Side-chain edits to a minibinder against ribosomal protein uL10

The target was the large ribosomal subunit protein uL10 from Hydrogenibacillus, possibly a single domain of it: MPAEKVETVRELVARFQESAACVLVEYRGLNVAQMTELRNKLKAAGVHFKVYKNTLLRRAAEEVGLQALAPYLEGPTAAAFSADPVAAAKVITEVQKSLEPLKIKAGVLEGKVLSAEETAALAKLPSREELIAKVVGGIQAPLYRIVGVLGSVVHTPLRNFMHGLKAVAEQKQA

The starting binder had the sequence: SAEEAALAALEAYFLGAVREDYRAGLPPRLVETVMSHQYGEFLREGLRANGYSPEETERRTQRALRPFRAKARRLMQ

This is the structural model for those sequences.
Amino acid sequence: MPAEKVETVRELVARFQESAACVLVEYRGLNVAQMTELRNKLKAAGVHFKVYKNTLLRRAAEEVGLQALAPYLEGPTAAAFSADPVAAAKVITEVQKSLEPLKIKAGVLEGKVLSAEETAALAKLPSREELIAKVVGGIQAPLYRIVGVLGSVVHTPLRNFMHGLKAVAEQKQA
Amino acid sequence: SAEEAALAALEAYFLGAVREDYRAGLPPRLVETVMSHQYGEFLREGLRANGYSPEETERRTQRALRPFRAKARRLMQ
Repeated sequence: MPAEKVETVRELVARFQESAACVLVEYRGLNVAQMTELRNKLKAAGVHFKVYKNTLLRRAAEEVGLQALAPYLEGPTAAAFSADPVAAAKVITEVQKSLEPLKIKAGVLEGKVLSAEETAALAKLPSREELIAKVVGGIQAPLYRIVGVLGSVVHTPLRNFMHGLKAVAEQKQA
Repeated sequence: SAEEAALAALEAYFLGAVREDYRAGLPPRLVETVMSHQYGEFLREGLRANGYSPEETERRTQRALRPFRAKARRLMQ
């Protein structure tokens, strides 16, 4: 197998293993401007998006135990990989409204193959960003101090502010 | 302990989110998988911020995820 194809299969294996989710799309019918719009919106969401040959996708899927993907790998395929389980599905579902030829073929979530319908349903579940906002809005100061939720939800300024509140509370308790 | 109370509150928050998604008609398998992933990531980030080693962080996260998944499945029956 040529060195370029070996490198691509290695990349895909790593992406399947490292990503929480993958969304496979058919992009046939999109013009260059529409593909650029799709790439830009996925990039803005932190989603890796690239066109791959189906033979290389099948090979990589077999290596990571995702053989059930094989039936979906027909026609031009692009793959969107994300560390967030729902980000790619959310962007693709939104963009589909204006880029009608764009279709979801299948997805992968935590090592399991999803149908096109199941993959589209991911868009309705909350992203990490949405959950961070809800947790921050509902935080009771004494509880999150110990679990360290502030460390998982803060930008540096918010984290410094919460540390200040903790110091004042400890001073009054003493 | 206060750590136990904080972990219980975080778990309850995520189980509430599971309930909301289930009542909205979302597929139970997807709800469980996505919400378990999200809860696990919150736990990892929180444990790391509190100085736990990567090994201890993962051990504690998996210890919390097991009962969470069971409770989520019962909640969606």

The site combined target helices bearing Glu118, Leu122, Arg128, Leu131 and Val135 with neighbouring strands and loops, including Pro85 and Pro126. The binder faced it with two helices and their connecting loop. All structures and effects on binding were computed, and none was measured. Each round edited the parent, meaning the best design up to that point.

The first round made M35V in the binder's second helix, where methionine lay against the target's Pro126 and Leu131. The prediction gave reason to expect weaker binding, and the parent stayed. The variant could not be placed reliably. Valine, short and branched near the backbone, may have reached poorly and suited the helix less.

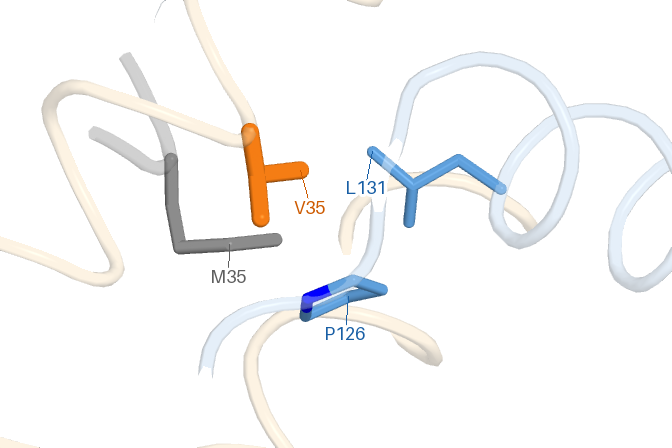
The binder's M35V edit beside target Pro126 and Leu131, with the old side chain gray, the new one orange and target residues blue. Dashes in these pictures mark polar contacts in a single prediction; some don't hold up in repeat predictions, and the text doesn't count them.

Round two combined L7M and F42N. Binder Leu7, in the first helix, had no consistent partner, while Phe42, in the second, packed against target Leu131, Ile132, Val135 and Val153. The variant was predicted to engage the target far less strongly than the parent and was dropped. No trustworthy pose emerged. A small amide on a hydrophobic patch seemed the likelier cause, although the edits were not separated.

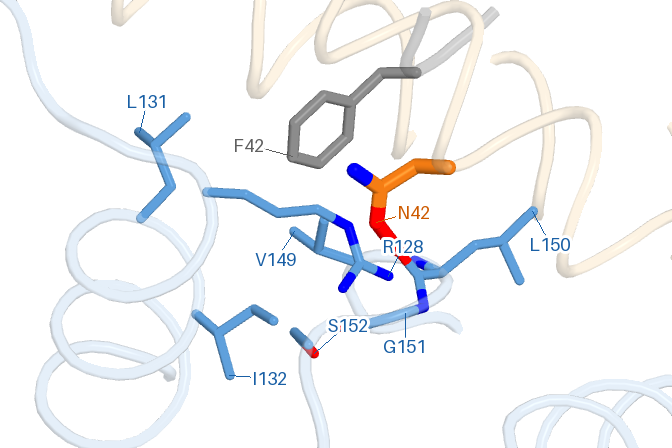
F42N with target residues including Arg128, Leu131 and Ile132.

Round three made E41S, replacing a second-helix glutamate that only grazed the target's Arg128. Given this edit, the binder was predicted to bind better, and it became the parent. Serine hydrogen-bonded to Arg128. Binder Phe42 now also met Arg128 and Tyr13 met target Leu131, which Met35 left. A smaller, uncharged side chain may have let the helix settle closer.

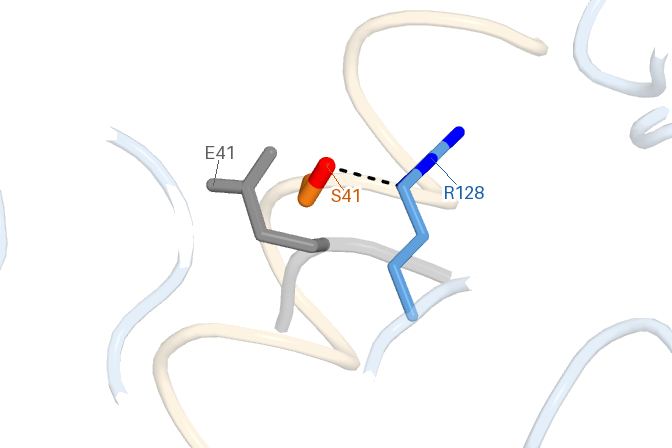
E41S with target Arg128.

Round four paired Q38E with F42D. Binder Gln38, in the second helix, packed against target Pro85, Arg128 and Leu131 and hydrogen-bonded to the backbone of Pro126; Phe42 touched target Arg128, Leu131 and Ile132. Predicted affinity fell steeply, and both edits were discarded. No dependable pose was found. Burying carboxylates against largely nonpolar surface was probably costly, even near an arginine, but neither edit could be blamed alone.

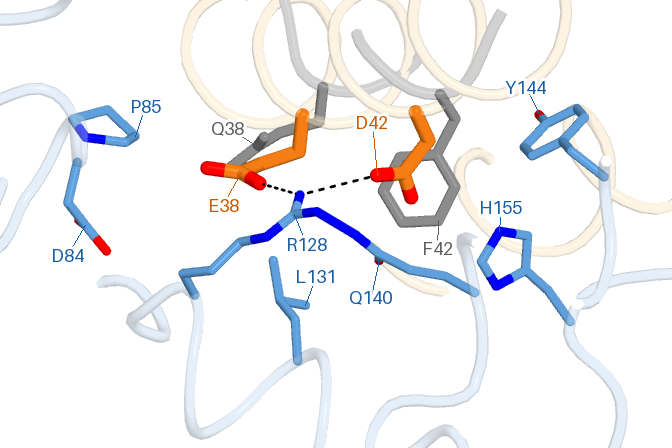
Q38E and F42D with target residues including Pro85, Arg128 and Leu131.

Round five made Q38I, changing only that glutamine with its packing and backbone hydrogen bond. Binding was expected to be much weaker, so the parent stood. Isoleucine retained the packing partners but could not bond to target Pro126, and binder Tyr13 moved from target Leu131 to Lys134. Hydrophobic contact alone apparently did not replace the amide.

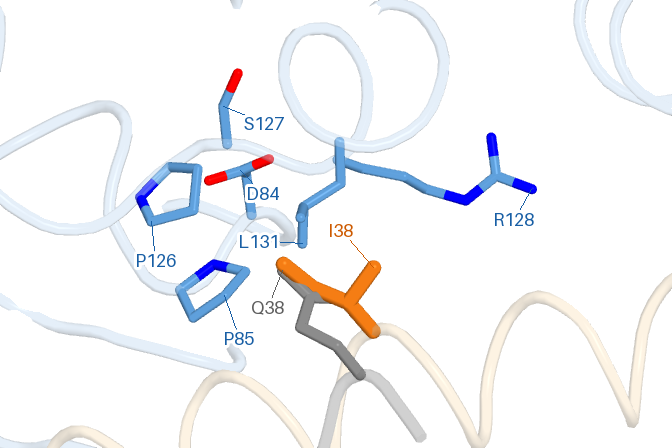
Q38I with target residues including Pro85, Pro126, Arg128 and Leu131.

Round six combined M35L and G46F in the second helix. Binder Met35 rested on target Pro126, and Gly46 had no regular contact. The variant was modelled as engaging the target about as strongly as the parent, which was retained. Leucine kept the Pro126 contact, and the new ring found no steady partner, although binder Phe42 picked up target Leu158. The added bulk seemed to go unused.

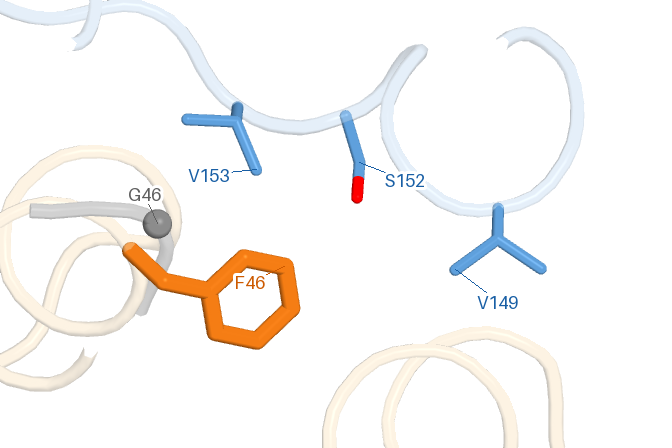
G46F with target Val149, Ser152 and Val153.

Round seven made V34A and E45Y, also in the second helix. Binder Val34 sat among target Pro85, Val86 and Leu125, whereas Glu45 only brushed target Arg128 and Ser152. With these edits the binder was predicted to bind far worse, and neither was kept. Its position on the target became uncertain. Alanine may have left a hydrophobic hollow underfilled, though the tyrosine could also have interfered.

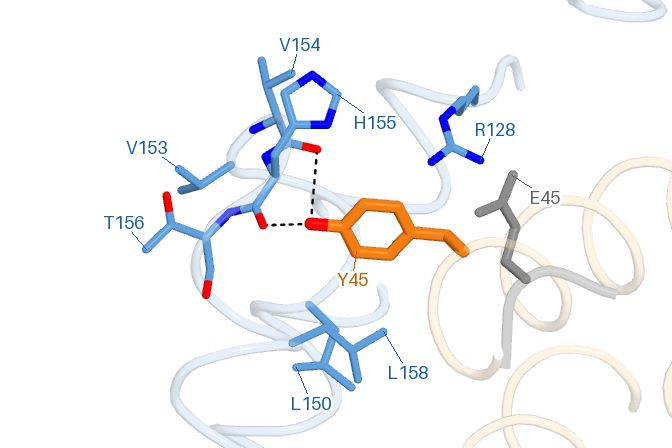
E45Y with target residues including Arg128, Val153 and Leu158.

Round eight made A6V at a first-helix position with no stable contact in the parent. Computed affinity slipped, and the edit was set aside. Valine reached target Leu158, but binder Tyr13 lost target Leu131. The branched side chain may have nudged the helix, trading one contact for a less useful one.

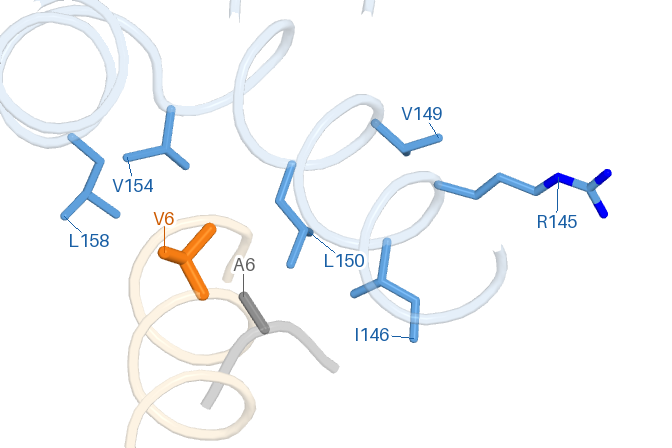
A6V with target residues including Val149, Leu150 and Leu158.

Round nine made L30Y early in the second helix, where leucine packed against target Leu114, Glu118 and Leu122. There was reason to predict much weaker binding, and the parent remained. Tyrosine kept those partners and added a hydrogen bond to Glu118, while binder Tyr13 again lost target Leu131. The ring was perhaps the wrong shape for this spot, whatever its hydroxyl gained.

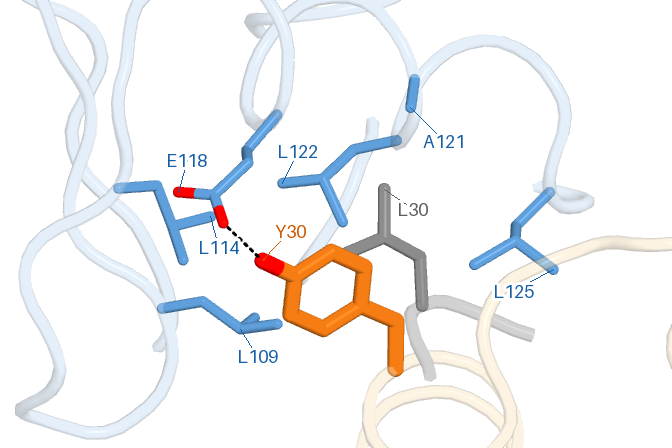
L30Y with target residues including Leu114, Glu118 and Leu122.

Round ten made L30V, shortening the same leucine on target Leu114, Glu118 and Leu122. The variant was modelled as engaging less strongly than the parent and was not adopted. Valine no longer reached Leu114. Binder Arg29 and Thr33 gained hydrogen bonds to the target's Val113 backbone and Lys112, respectively, but Tyr13 lost target Leu131 and His37 lost its bond to the target's Ala83 backbone. The rearrangement apparently did not make up for a poorer fit.

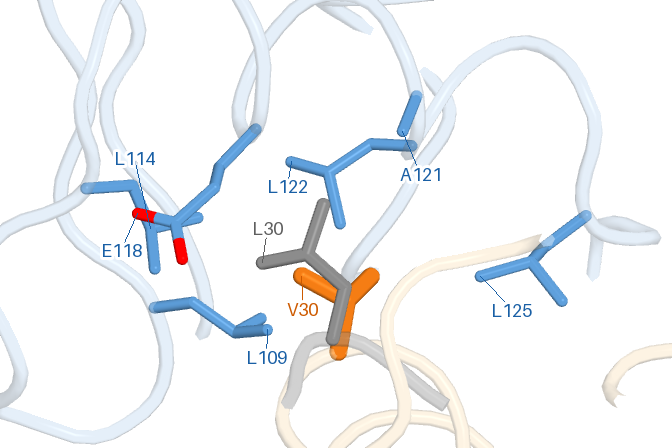
L30V with target residues including Leu114, Glu118 and Leu122.

Round eleven made F42Y, adding a hydroxyl to the ring that lay on target Arg128, Leu131 and Ile132. So edited, the binder was expected to bind far worse, and phenylalanine was retained. The pose shifted, tyrosine only skimmed those residues, and binder Tyr13 left target Leu131. As with the earlier asparagine and aspartate, the result suggested that this patch disfavored polar groups.

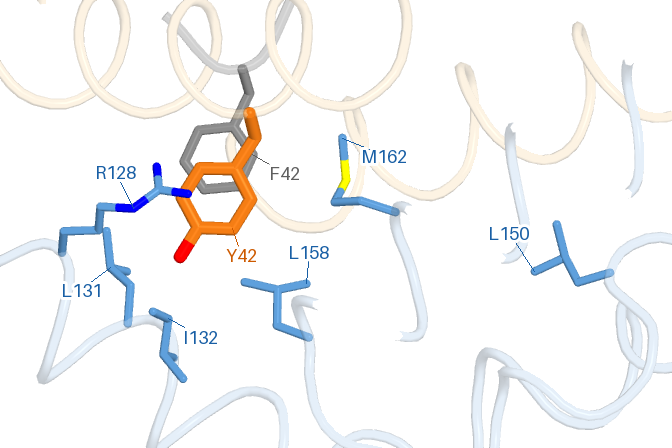
F42Y with target residues including Arg128, Leu131 and Ile132.

Round twelve paired L7P with S41T. Binder Leu7 lacked a steady contact, and Ser41 hydrogen-bonded to target Arg128. Predicted affinity was roughly preserved, leaving the parent in place. In an altered pose, proline found no partner, threonine barely met Arg128, and binder Met35 regained target Leu131. This hinted that being small and uncharged mattered more at position 41 than the hydrogen bond, although the paired edit blurred the comparison.

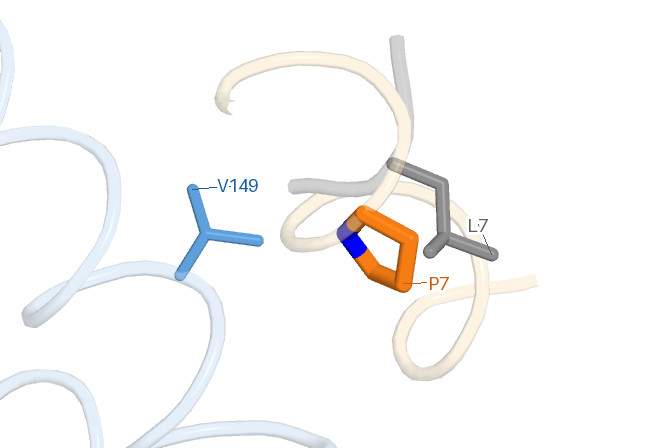
L7P with target Val149.

Round thirteen made L30M, again replacing the leucine against target Leu114, Glu118 and Leu122. Much weaker binding was to be expected, and the edit was dropped. Methionine kept Glu118 and Leu122 but exchanged Leu114 for target Ala121 and Leu125. Since aromatic, shorter and more flexible replacements had all fared worse, leucine's particular shape seemed to matter.

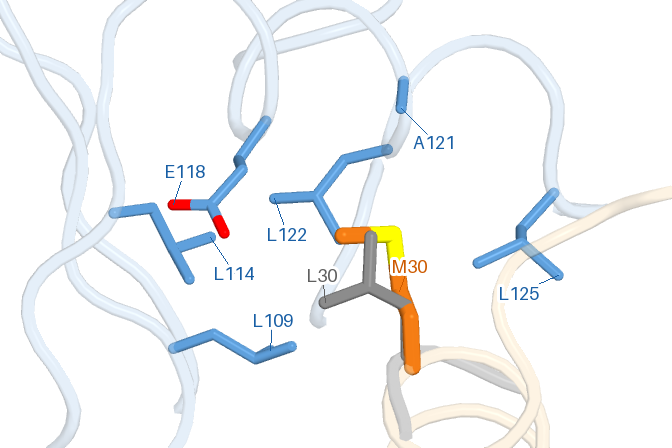
L30M with target residues including Leu114, Ala121, Leu122 and Leu125.

Round fourteen made Q38R, at the glutamine that touched target Pro85, Arg128 and Leu131 and bonded to the Pro126 backbone. The variant was computed to engage far less strongly than the parent, which stayed. Arginine kept these interactions and added a salt bridge to target Asp84, but the pose moved. Binder Tyr13 went from target Leu131 to Lys134, Asp21 lost target Leu125, and Leu30 exchanged target Glu118 for Ala121. The position probably required glutamine's size as well as its hydrogen bond.

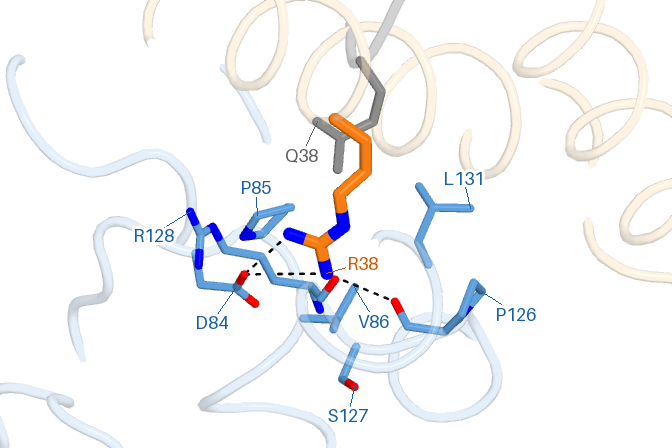
Q38R with target residues including Asp84, Pro85, Pro126 and Arg128.

Round fifteen made Y13F in the first helix. Tyrosine packed against target Leu131, Val135 and Leu143 and hydrogen-bonded to the Leu131 backbone. With phenylalanine the binder was predicted to bind better, and this became the parent. The ring lay on target Leu131, Lys134 and Val135, without the hydrogen bond. That bond may not have repaid the cost of taking the hydroxyl out of water.

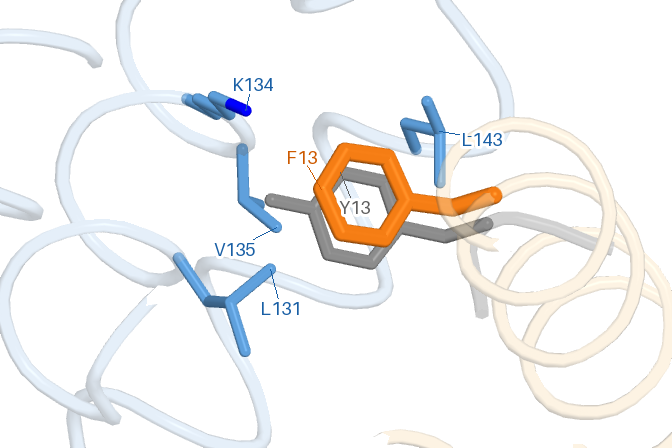
Y13F with target Leu131, Lys134, Val135 and Leu143.

Round sixteen made M35L alone, at the methionine resting on target Pro126. Modelled affinity held about level, and the parent was unchanged. Leucine made the same contact, suggesting that it supplied the reach or helical fit that valine had lacked.

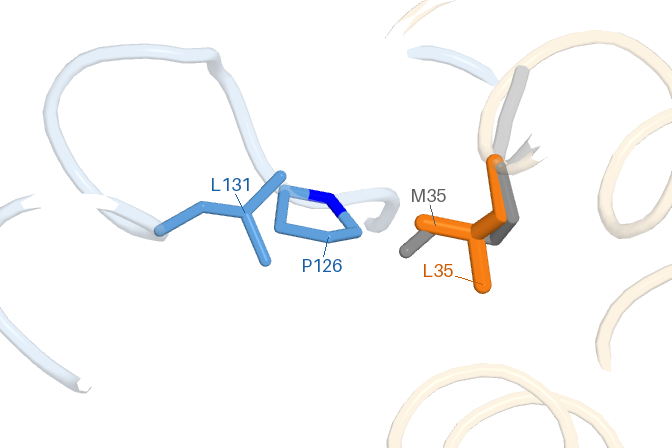
M35L with target Pro126 and Leu131, the old binder overlaid on the new pose.

Round seventeen combined A17Q in the first helix with L47F in the second. Neither original residue touched the target consistently. The prediction pointed to stronger binding, and both edits entered the parent. Glutamine packed against target Leu131, while phenylalanine made glancing contact with target Phe161. The longer side chains may have extended the interface, but their contributions could not be separated.

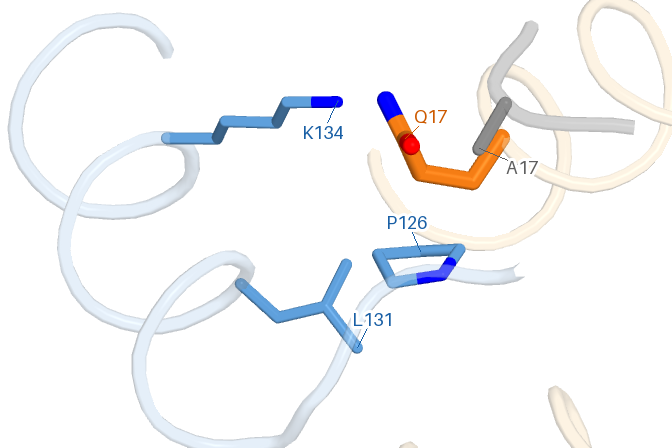
A17Q with target Pro126, Leu131 and Lys134.

Round eighteen made E3N near the binder's amino terminus, where glutamate scarcely touched target Pro157. The variant was predicted to engage about as strongly as the parent and was not taken forward. The pose shifted and asparagine had no steady contact, consistent with a peripheral position.

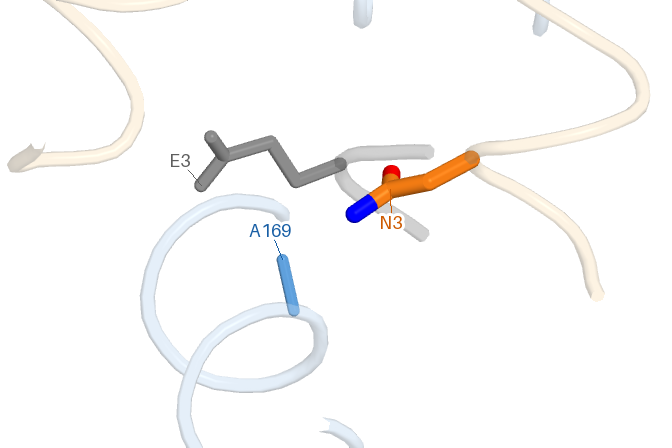
E3N with target Ala169.

The best design came from round seventeen and carried Y13F, A17Q, E41S and L47F. It had a confidently modelled interface and was predicted to bind far better than the starting binder. Its sequence was: SAEEAALAALEAFFLGQVREDYRAGLPPRLVETVMSHQYGSFLREGFRANGYSPEETERRTQRALRPFRAKARRLMQ

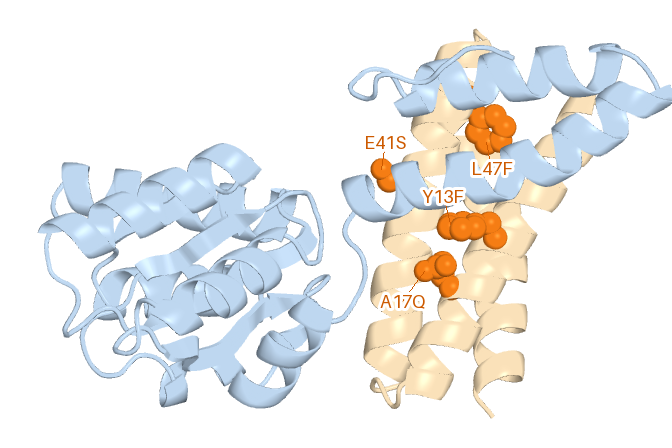
The final complex, with the target pale blue, the binder pale orange and side chains that differ from the start as orange spheres.

Overall, the predictions favored close coverage of the target's Leu131 and its neighbours, with hydroxyl-free phenylalanines at binder positions 13 and 42, joined by Phe14 and Gln17. They favored leucine at position 30 against target Leu114 and Leu122, and glutamine at 38 bonded to the target's Pro126 backbone. Position 41 suited a small, uncharged residue beside target Arg128, and position 35 accepted methionine or leucine. Binder Val34 and Phe47 were part of the favored design, though those positions were never edited alone. The predictions argued against polar groups at 42, valine at 6 or 35, and reshaping positions 30 or 38, even where this added a hydrogen bond or salt bridge.